# Nanobody substitutions against a DUF2185 domain protein

The starting design was a 114-residue nanobody (VHH) directed at a DUF2185 domain-containing protein from Comamonadaceae. All structures were modelled, so every binding effect is a prediction rather than a measurement.

Target sequence: MTWNFLQPRNLAVITTNRVVAGENEVLHVSHDEDDGGWQFLDGAAFAEADALVVGLGRMIDSDPTLAELADLPEGFVAKRRSKSDAWVRERRV

Starting nanobody: QVQLVESGGGLVQVGGSLRLSCVVSGSSLRRGTLGWYRQAPGKRREMVADIWSDGDPNYAGSVKGRFTISRDNAKKTSYLQMNNVKPEDTGVYYCRLLFYGKYWGQGTQVTVSS

Predicted starting complex, target first:
């Protein structure tokens, strides 16, 4: 798979323990303006106990459908209803 | 409340060394990634280095071999050792914690003079 992200595979990103465990899908993605970083969330309630920090490459390897978001601009979020649905992109307010 | 306080910035001559410190309060750091970012006037903030909770460091290509990041979890402190500094290293250096959210310090100025 071609790596199309501007950020390296070892960029630290926020996700949830349920996503990493394969229990939930990534349904909400943000590309942040403040550090150029990324967050990969399942859209469920999110508390400190749920948080994990992993490498960007690990997220893409575990779910290749995330690779199409490599061109998501900083300051934008992408949301989908399920892994089989298209991403809807919007500017974070 | 999580707070990050940077120190150690100042004036340093080209080729010289400087050590920055970032003290974190209000967080355990057990799962957090600490990082250093910098911003020169008129430029975007850029990653310099980060260090994972297990001590695994990463560096921007522009500083690799010259800068060393480290952390002391007992003291809740991140360090950035800057060696062989260059004019392009001038900027405001910010500490960042990535964990349950993102937290930034107020920044410390580093100025490299010829």

Numbering is sequential along each chain, and residues belong to the nanobody unless marked as the target's. T33, W52 and L98 gathered around target A12, on a largely nonpolar strand surface, with N58 hydrogen-bonded to target N10 nearby. R31, F99 and Y100 met the stretch from target F46 to A51. R96 and K102 formed salt bridges to the acidic patch of target D32, D34 and D35, while framework R44 paired with target E74.

Each variant was built on the template, the best design up to that point.

## 1. N58A

The takeaway for N58A was that predicted binding deteriorated. In CDR2, N58 had rested against target N10 and hydrogen-bonded to it. Alanine has no side-chain amide and only grazed that residue, which probably explains the loss. The template kept N58.

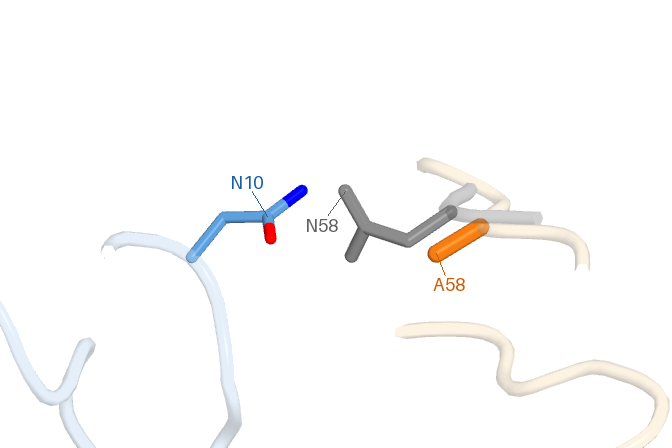
N58A beside target N10, with the old side chain gray, the new one orange and target residues blue. The close-ups each come from a single predicted structure, whose polar contacts are dashed; a bond that most other predictions lack is treated as absent in the text.

## 2. W52Y + L98Q

Carrying W52Y + L98Q, the nanobody was predicted to bind far more weakly than the template. W52 had covered target A12, V53, V54 and G55, and L98 had touched target A12 and I14. The variant could not be placed reliably and was dropped. A smaller ring and a polar amide may both suit this nonpolar surface poorly.

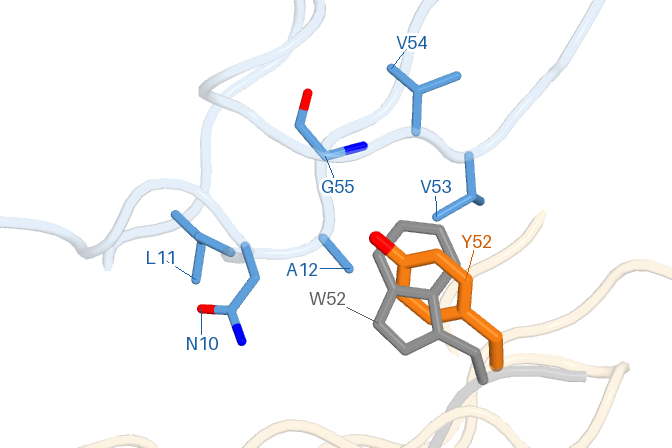
W52Y with target N10, L11, A12, V53, V54 and G55.

## 3. W52L + N58L + L98D

In the presence of W52L + N58L + L98D, modelled binding appeared greatly diminished. No dependable pose emerged, and the template stood. The substitutions removed the broad ring, removed the amide that bonded to target N10, and introduced a charge where leucine had met target A12 and I14. Any of these could have contributed.

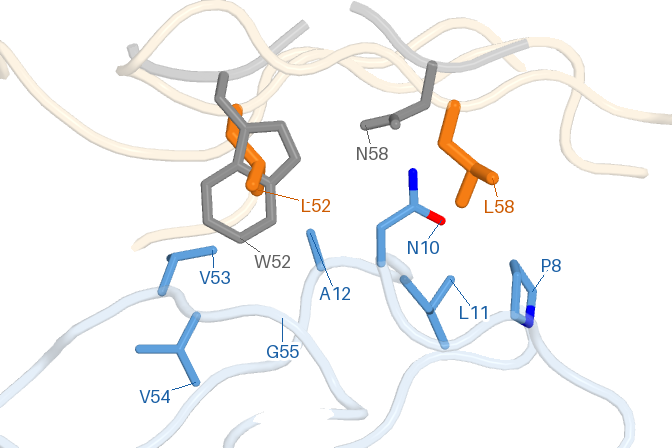
W52L and N58L with target P8, N10, L11, A12 and V53 to G55.

## 4. R31K + T33V

R31K + T33V made predicted binding stronger. In CDR1, K31 gave up arginine's hydrogen bonds to the backbone of target E48 and A51, only brushing target A51 and V53. V33 kept the contact with target A12 and added target V53, while F99 gained target A51. Trading threonine's hydroxyl for a methyl plausibly suited this nonpolar spot, though neither substitution was tested alone. Both entered the template.

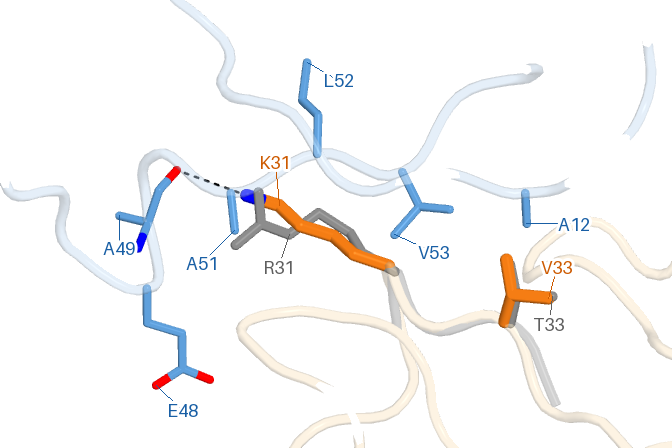
R31K and T33V with target A12, E48, A49 and A51 to V53.

## 5. L98Y + F99Y

For L98Y + F99Y, the takeaway was a steep fall in predicted binding. In CDR3, L98 had nestled against target A12, V13, I14 and V53, and F99 against target E48 and A51. The variant's position was uncertain, and it was discarded. Tyrosine may have been too bulky at 98, or its hydroxyl unwelcome at either site.

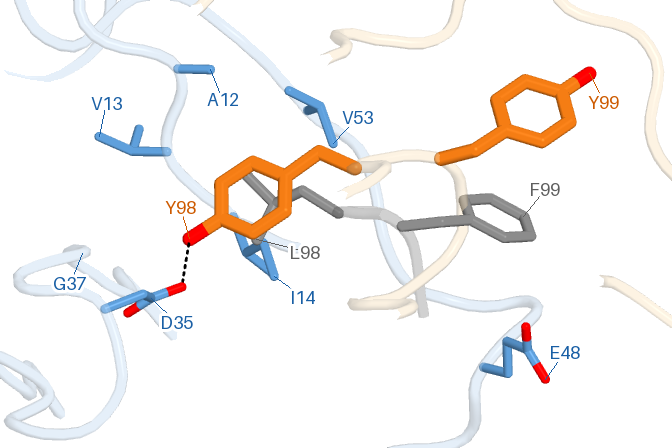
L98Y and F99Y with target A12 to I14, D35, G37, E48 and V53.

## 6. N58D + Y100L + G101W

With N58D + Y100L + G101W, the computed interaction was much weaker than the template's. D58 lost the hydrogen bond to target N10. L100 still touched target F46, E48 and A51, but lost target A47 and tyrosine's bond to the target F46 backbone. W101 merely skimmed the surface, apparently adding bulk without compensating for the missing bonds. None was kept.

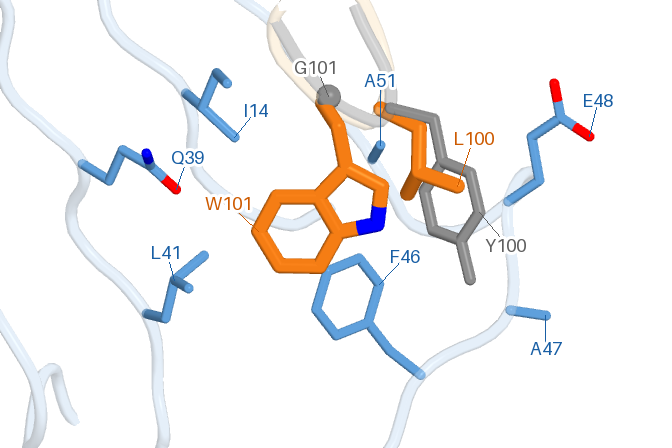
Y100L and G101W with target I14, Q39, L41, F46 to E48 and A51.

## 7. K31L + R96K + Y100F

Predicted binding appeared diminished in the presence of K31L + R96K + Y100F. K96 preserved the salt bridge to target D35, while L31 made no lasting contact. Lacking a hydroxyl, F100 lost the bond to the target F46 backbone and lay against target E48 and A49. W52 and D56 gained hydrogen bonds to target N10, but V33, L98 and F99 each lost some packing. The template was unchanged.

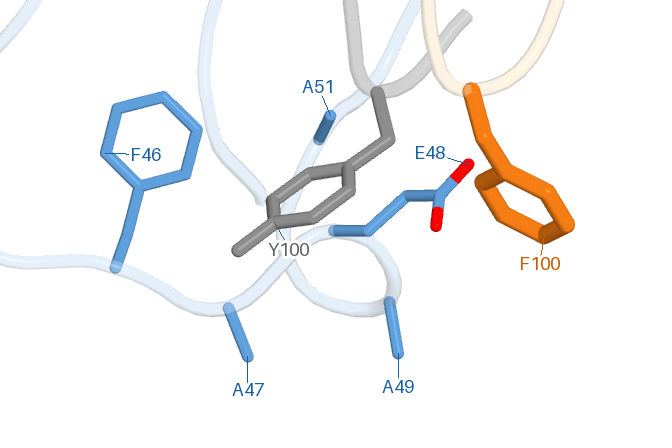
Y100F with target F46 to A49 and A51.

## 8. Y100W

Y100W made modelled binding weaker. Tyrosine had spanned target F46, A47, E48 and A51, whereas tryptophan held only target E48 and lost the backbone hydrogen bond. Packing by V33, L98 and F99 also thinned, despite new bonds from W52 and N58 to the target N10 backbone. The larger ring seemed to fit poorly among these neighbours, so Y100 stayed.

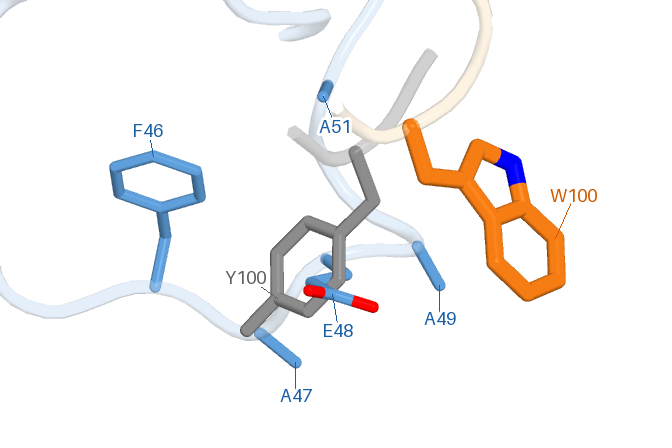
Y100W with target F46 to A49 and A51.

## 9. G101R

The takeaway for G101R was that predicted binding improved. Like glycine, arginine only grazed target I14, so the contacts did not explain the gain. Added positive charge near an acidic target surface, or a less flexible CDR3, might have helped. R101 joined the template.

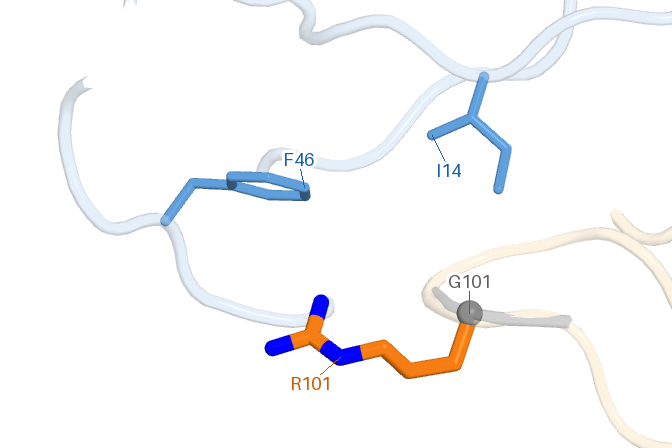
G101R with target I14 and F46.

## 10. D50K + R96G

Carrying D50K + R96G, the nanobody was expected to bind far less well than the template. No reliable arrangement was found, and the pair was dropped. Glycine removed the side chain that had formed a salt bridge with target D35, while lysine reversed a charge at the fringe of target A12. Their effects could not be separated.

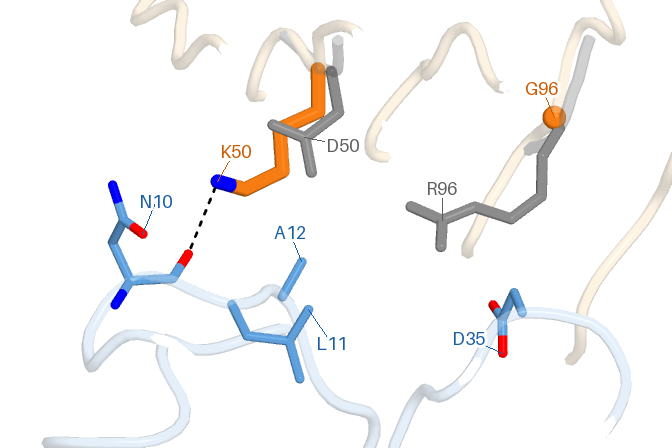
D50K and R96G with target N10 to A12 and D35.

## 11. F99T

With F99T present, computed binding appeared sharply diminished. Phenylalanine had leaned on target E48, but threonine only brushed target I14 and V53. Neighbouring Y100 also lost its hydrogen bond to target F46 and its packing against target F46 and A47. The ring at 99 may therefore have helped position this tyrosine. The template retained F99.

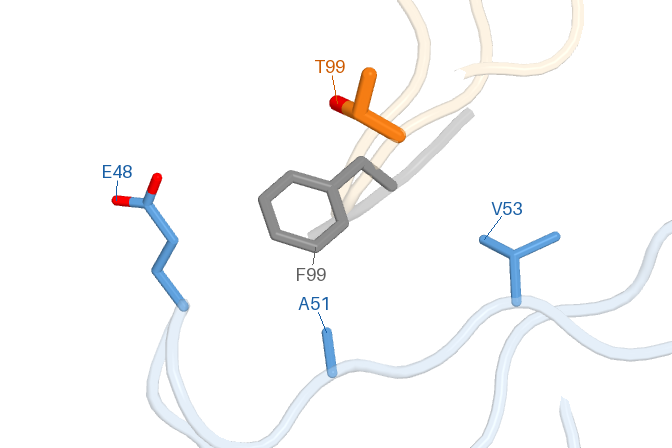
F99T with target E48, A51 and V53.

## 12. V33I + K102H

V33I + K102H made predicted binding much weaker. The variant had no trustworthy pose and was set aside. K102 had formed salt bridges with target D32, D34 and D35, which a shorter, mostly neutral histidine would struggle to replace. Isoleucine may also have crowded the spot valine filled beside target A12 and V53.

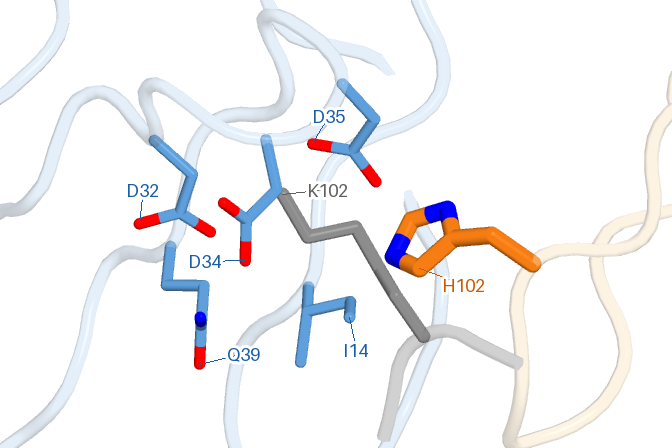
K102H with target I14, D32, D34, D35 and Q39.

## 13. S28I + F99T + Y100W

For S28I + F99T + Y100W, the takeaway was improved predicted binding. I28 lightly touched target E48, where serine had made no stable contact. T99 again only brushed the target, and W100 lay against target A47 and E48 without tyrosine's hydrogen bond. W104 lost its bond to target D34.

The new contacts came from unchanged L29, which settled against target E48 and A49 and hydrogen-bonded to target E48 through its own backbone. F99T and Y100W had each lowered predicted binding alone, so context mattered. Perhaps the smaller T99 accommodated W100 while CDR1 shifted inward, but no single substitution could be credited. All three entered the template.

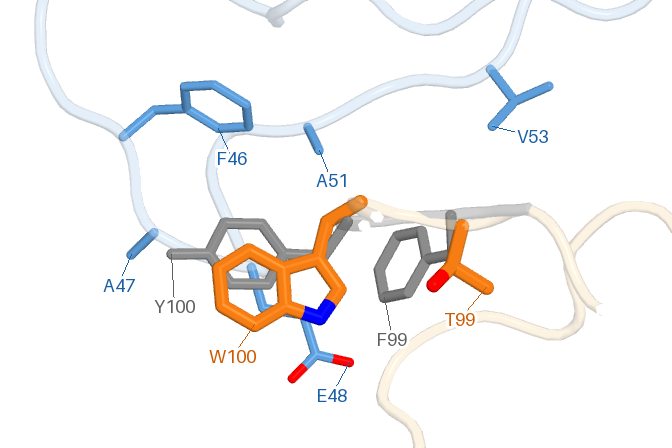
Y100W and F99T with target F46 to E48, A51 and V53.

## 14. W52T

Carrying W52T, the nanobody formed a weaker modelled interaction than the template. Tryptophan had covered target A12 and V53 to G55 and hydrogen-bonded to the target N10 backbone. Threonine, apparently too short, kept no consistent contact. Gains by R96 and W104 at the target's acidic patch did not compensate, and W52 stayed.

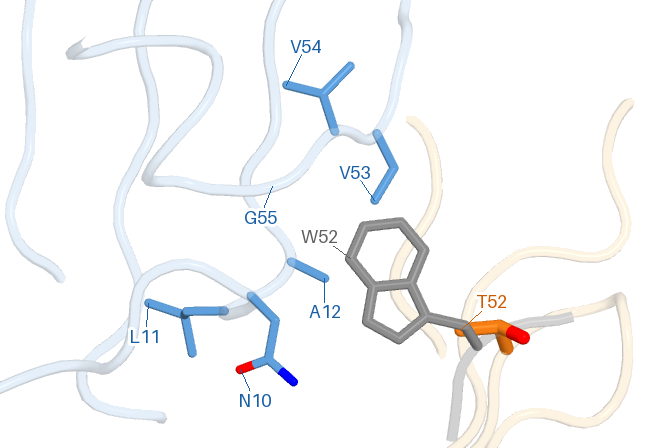
W52T with target N10 to A12 and V53 to G55.

## 15. L98T

In the presence of L98T, predicted binding appeared greatly diminished. Leucine had packed among target A12, I14 and V53, and with the shorter, more polar threonine the complex could not be modelled with confidence. This single substitution suggested that leucine's size and nonpolar character mattered here. L98 was retained.

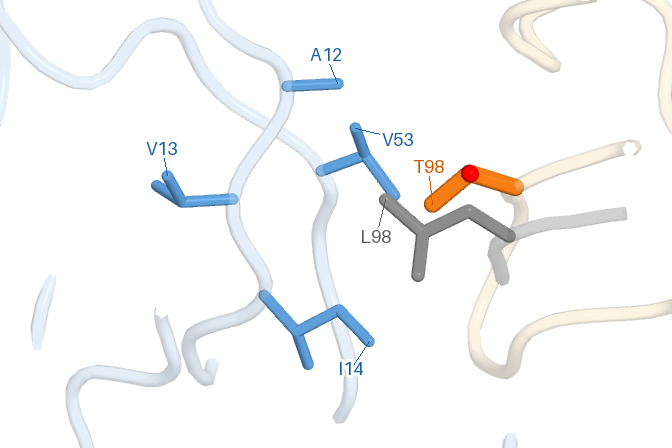
L98T with target A12 to I14 and V53.

## 16. R30K

R30K made predicted binding essentially no different. In this template, R30 hydrogen-bonded to the backbone of target E48, A49 and A51. Lysine kept the bonds to target A49 and A51, suggesting that either long, positive hydrogen-bond donor could serve. The template kept R30.

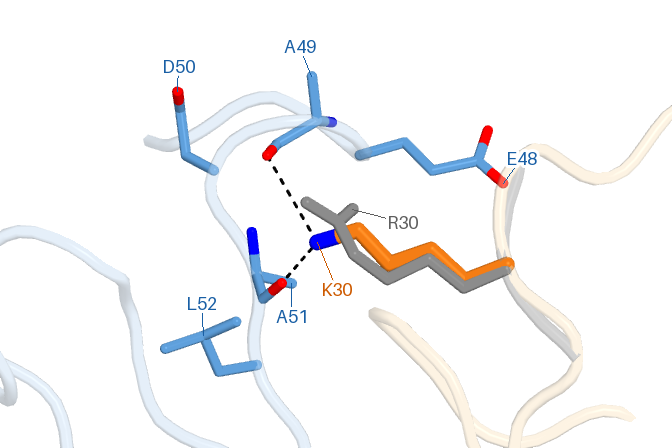
R30K with target E48 to L52.

## What this target wants from a binder

The best design was variant 13, which differed from the start by S28I + R31K + T33V + F99T + Y100W + G101R. Its interface was modelled with confidence, and its predicted binding was far better than the starting design's.

Final nanobody: QVQLVESGGGLVQVGGSLRLSCVVSGSILRKGVLGWYRQAPGKRREMVADIWSDGDPNYAGSVKGRFTISRDNAKKTSYLQMNNVKPEDTGVYYCRLLTWRKYWGQGTQVTVSS

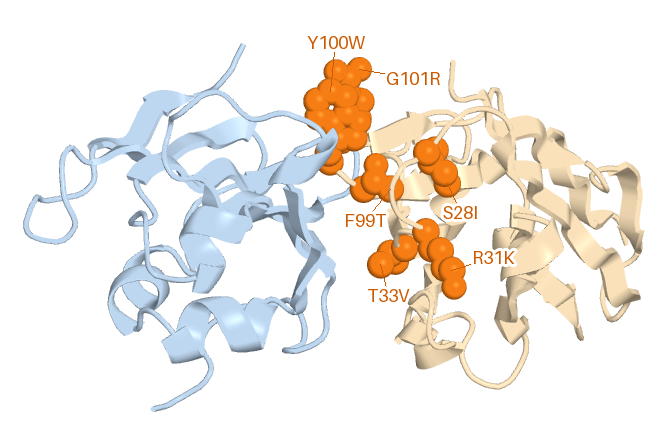
The final complex, with the target pale blue, the nanobody pale orange and side chains that differ from the start as orange spheres.

The predictions favored nonpolar cover around target A12, I14 and V53, supplied by a broad tryptophan at 52, leucine at 98 and a compact valine at 33. Beside it, they favored asparagine at 58 to hydrogen-bond with target N10.

At the target's acidic loops, the favored designs kept positive side chains: R96 for target D35, K102 for target D32, D34 and D35, and R44 for target E33 and E74. Framework Y37 and W104 packed alongside. Arginine at 101 was also preferred, for reasons that remained unclear.

Around target E48, the best model used L29 and W100 for packing and a long, positive donor at 30 for the target's backbone. Positions 28, 99 and 100 were best treated as a set.

The predictions argued against shrinking W52, removing the N58 amide, putting a polar side chain at 98, or making F99T or Y100W alone. Less directly, since those substitutions came in pairs, they also discouraged losing the charge at 96 or 102.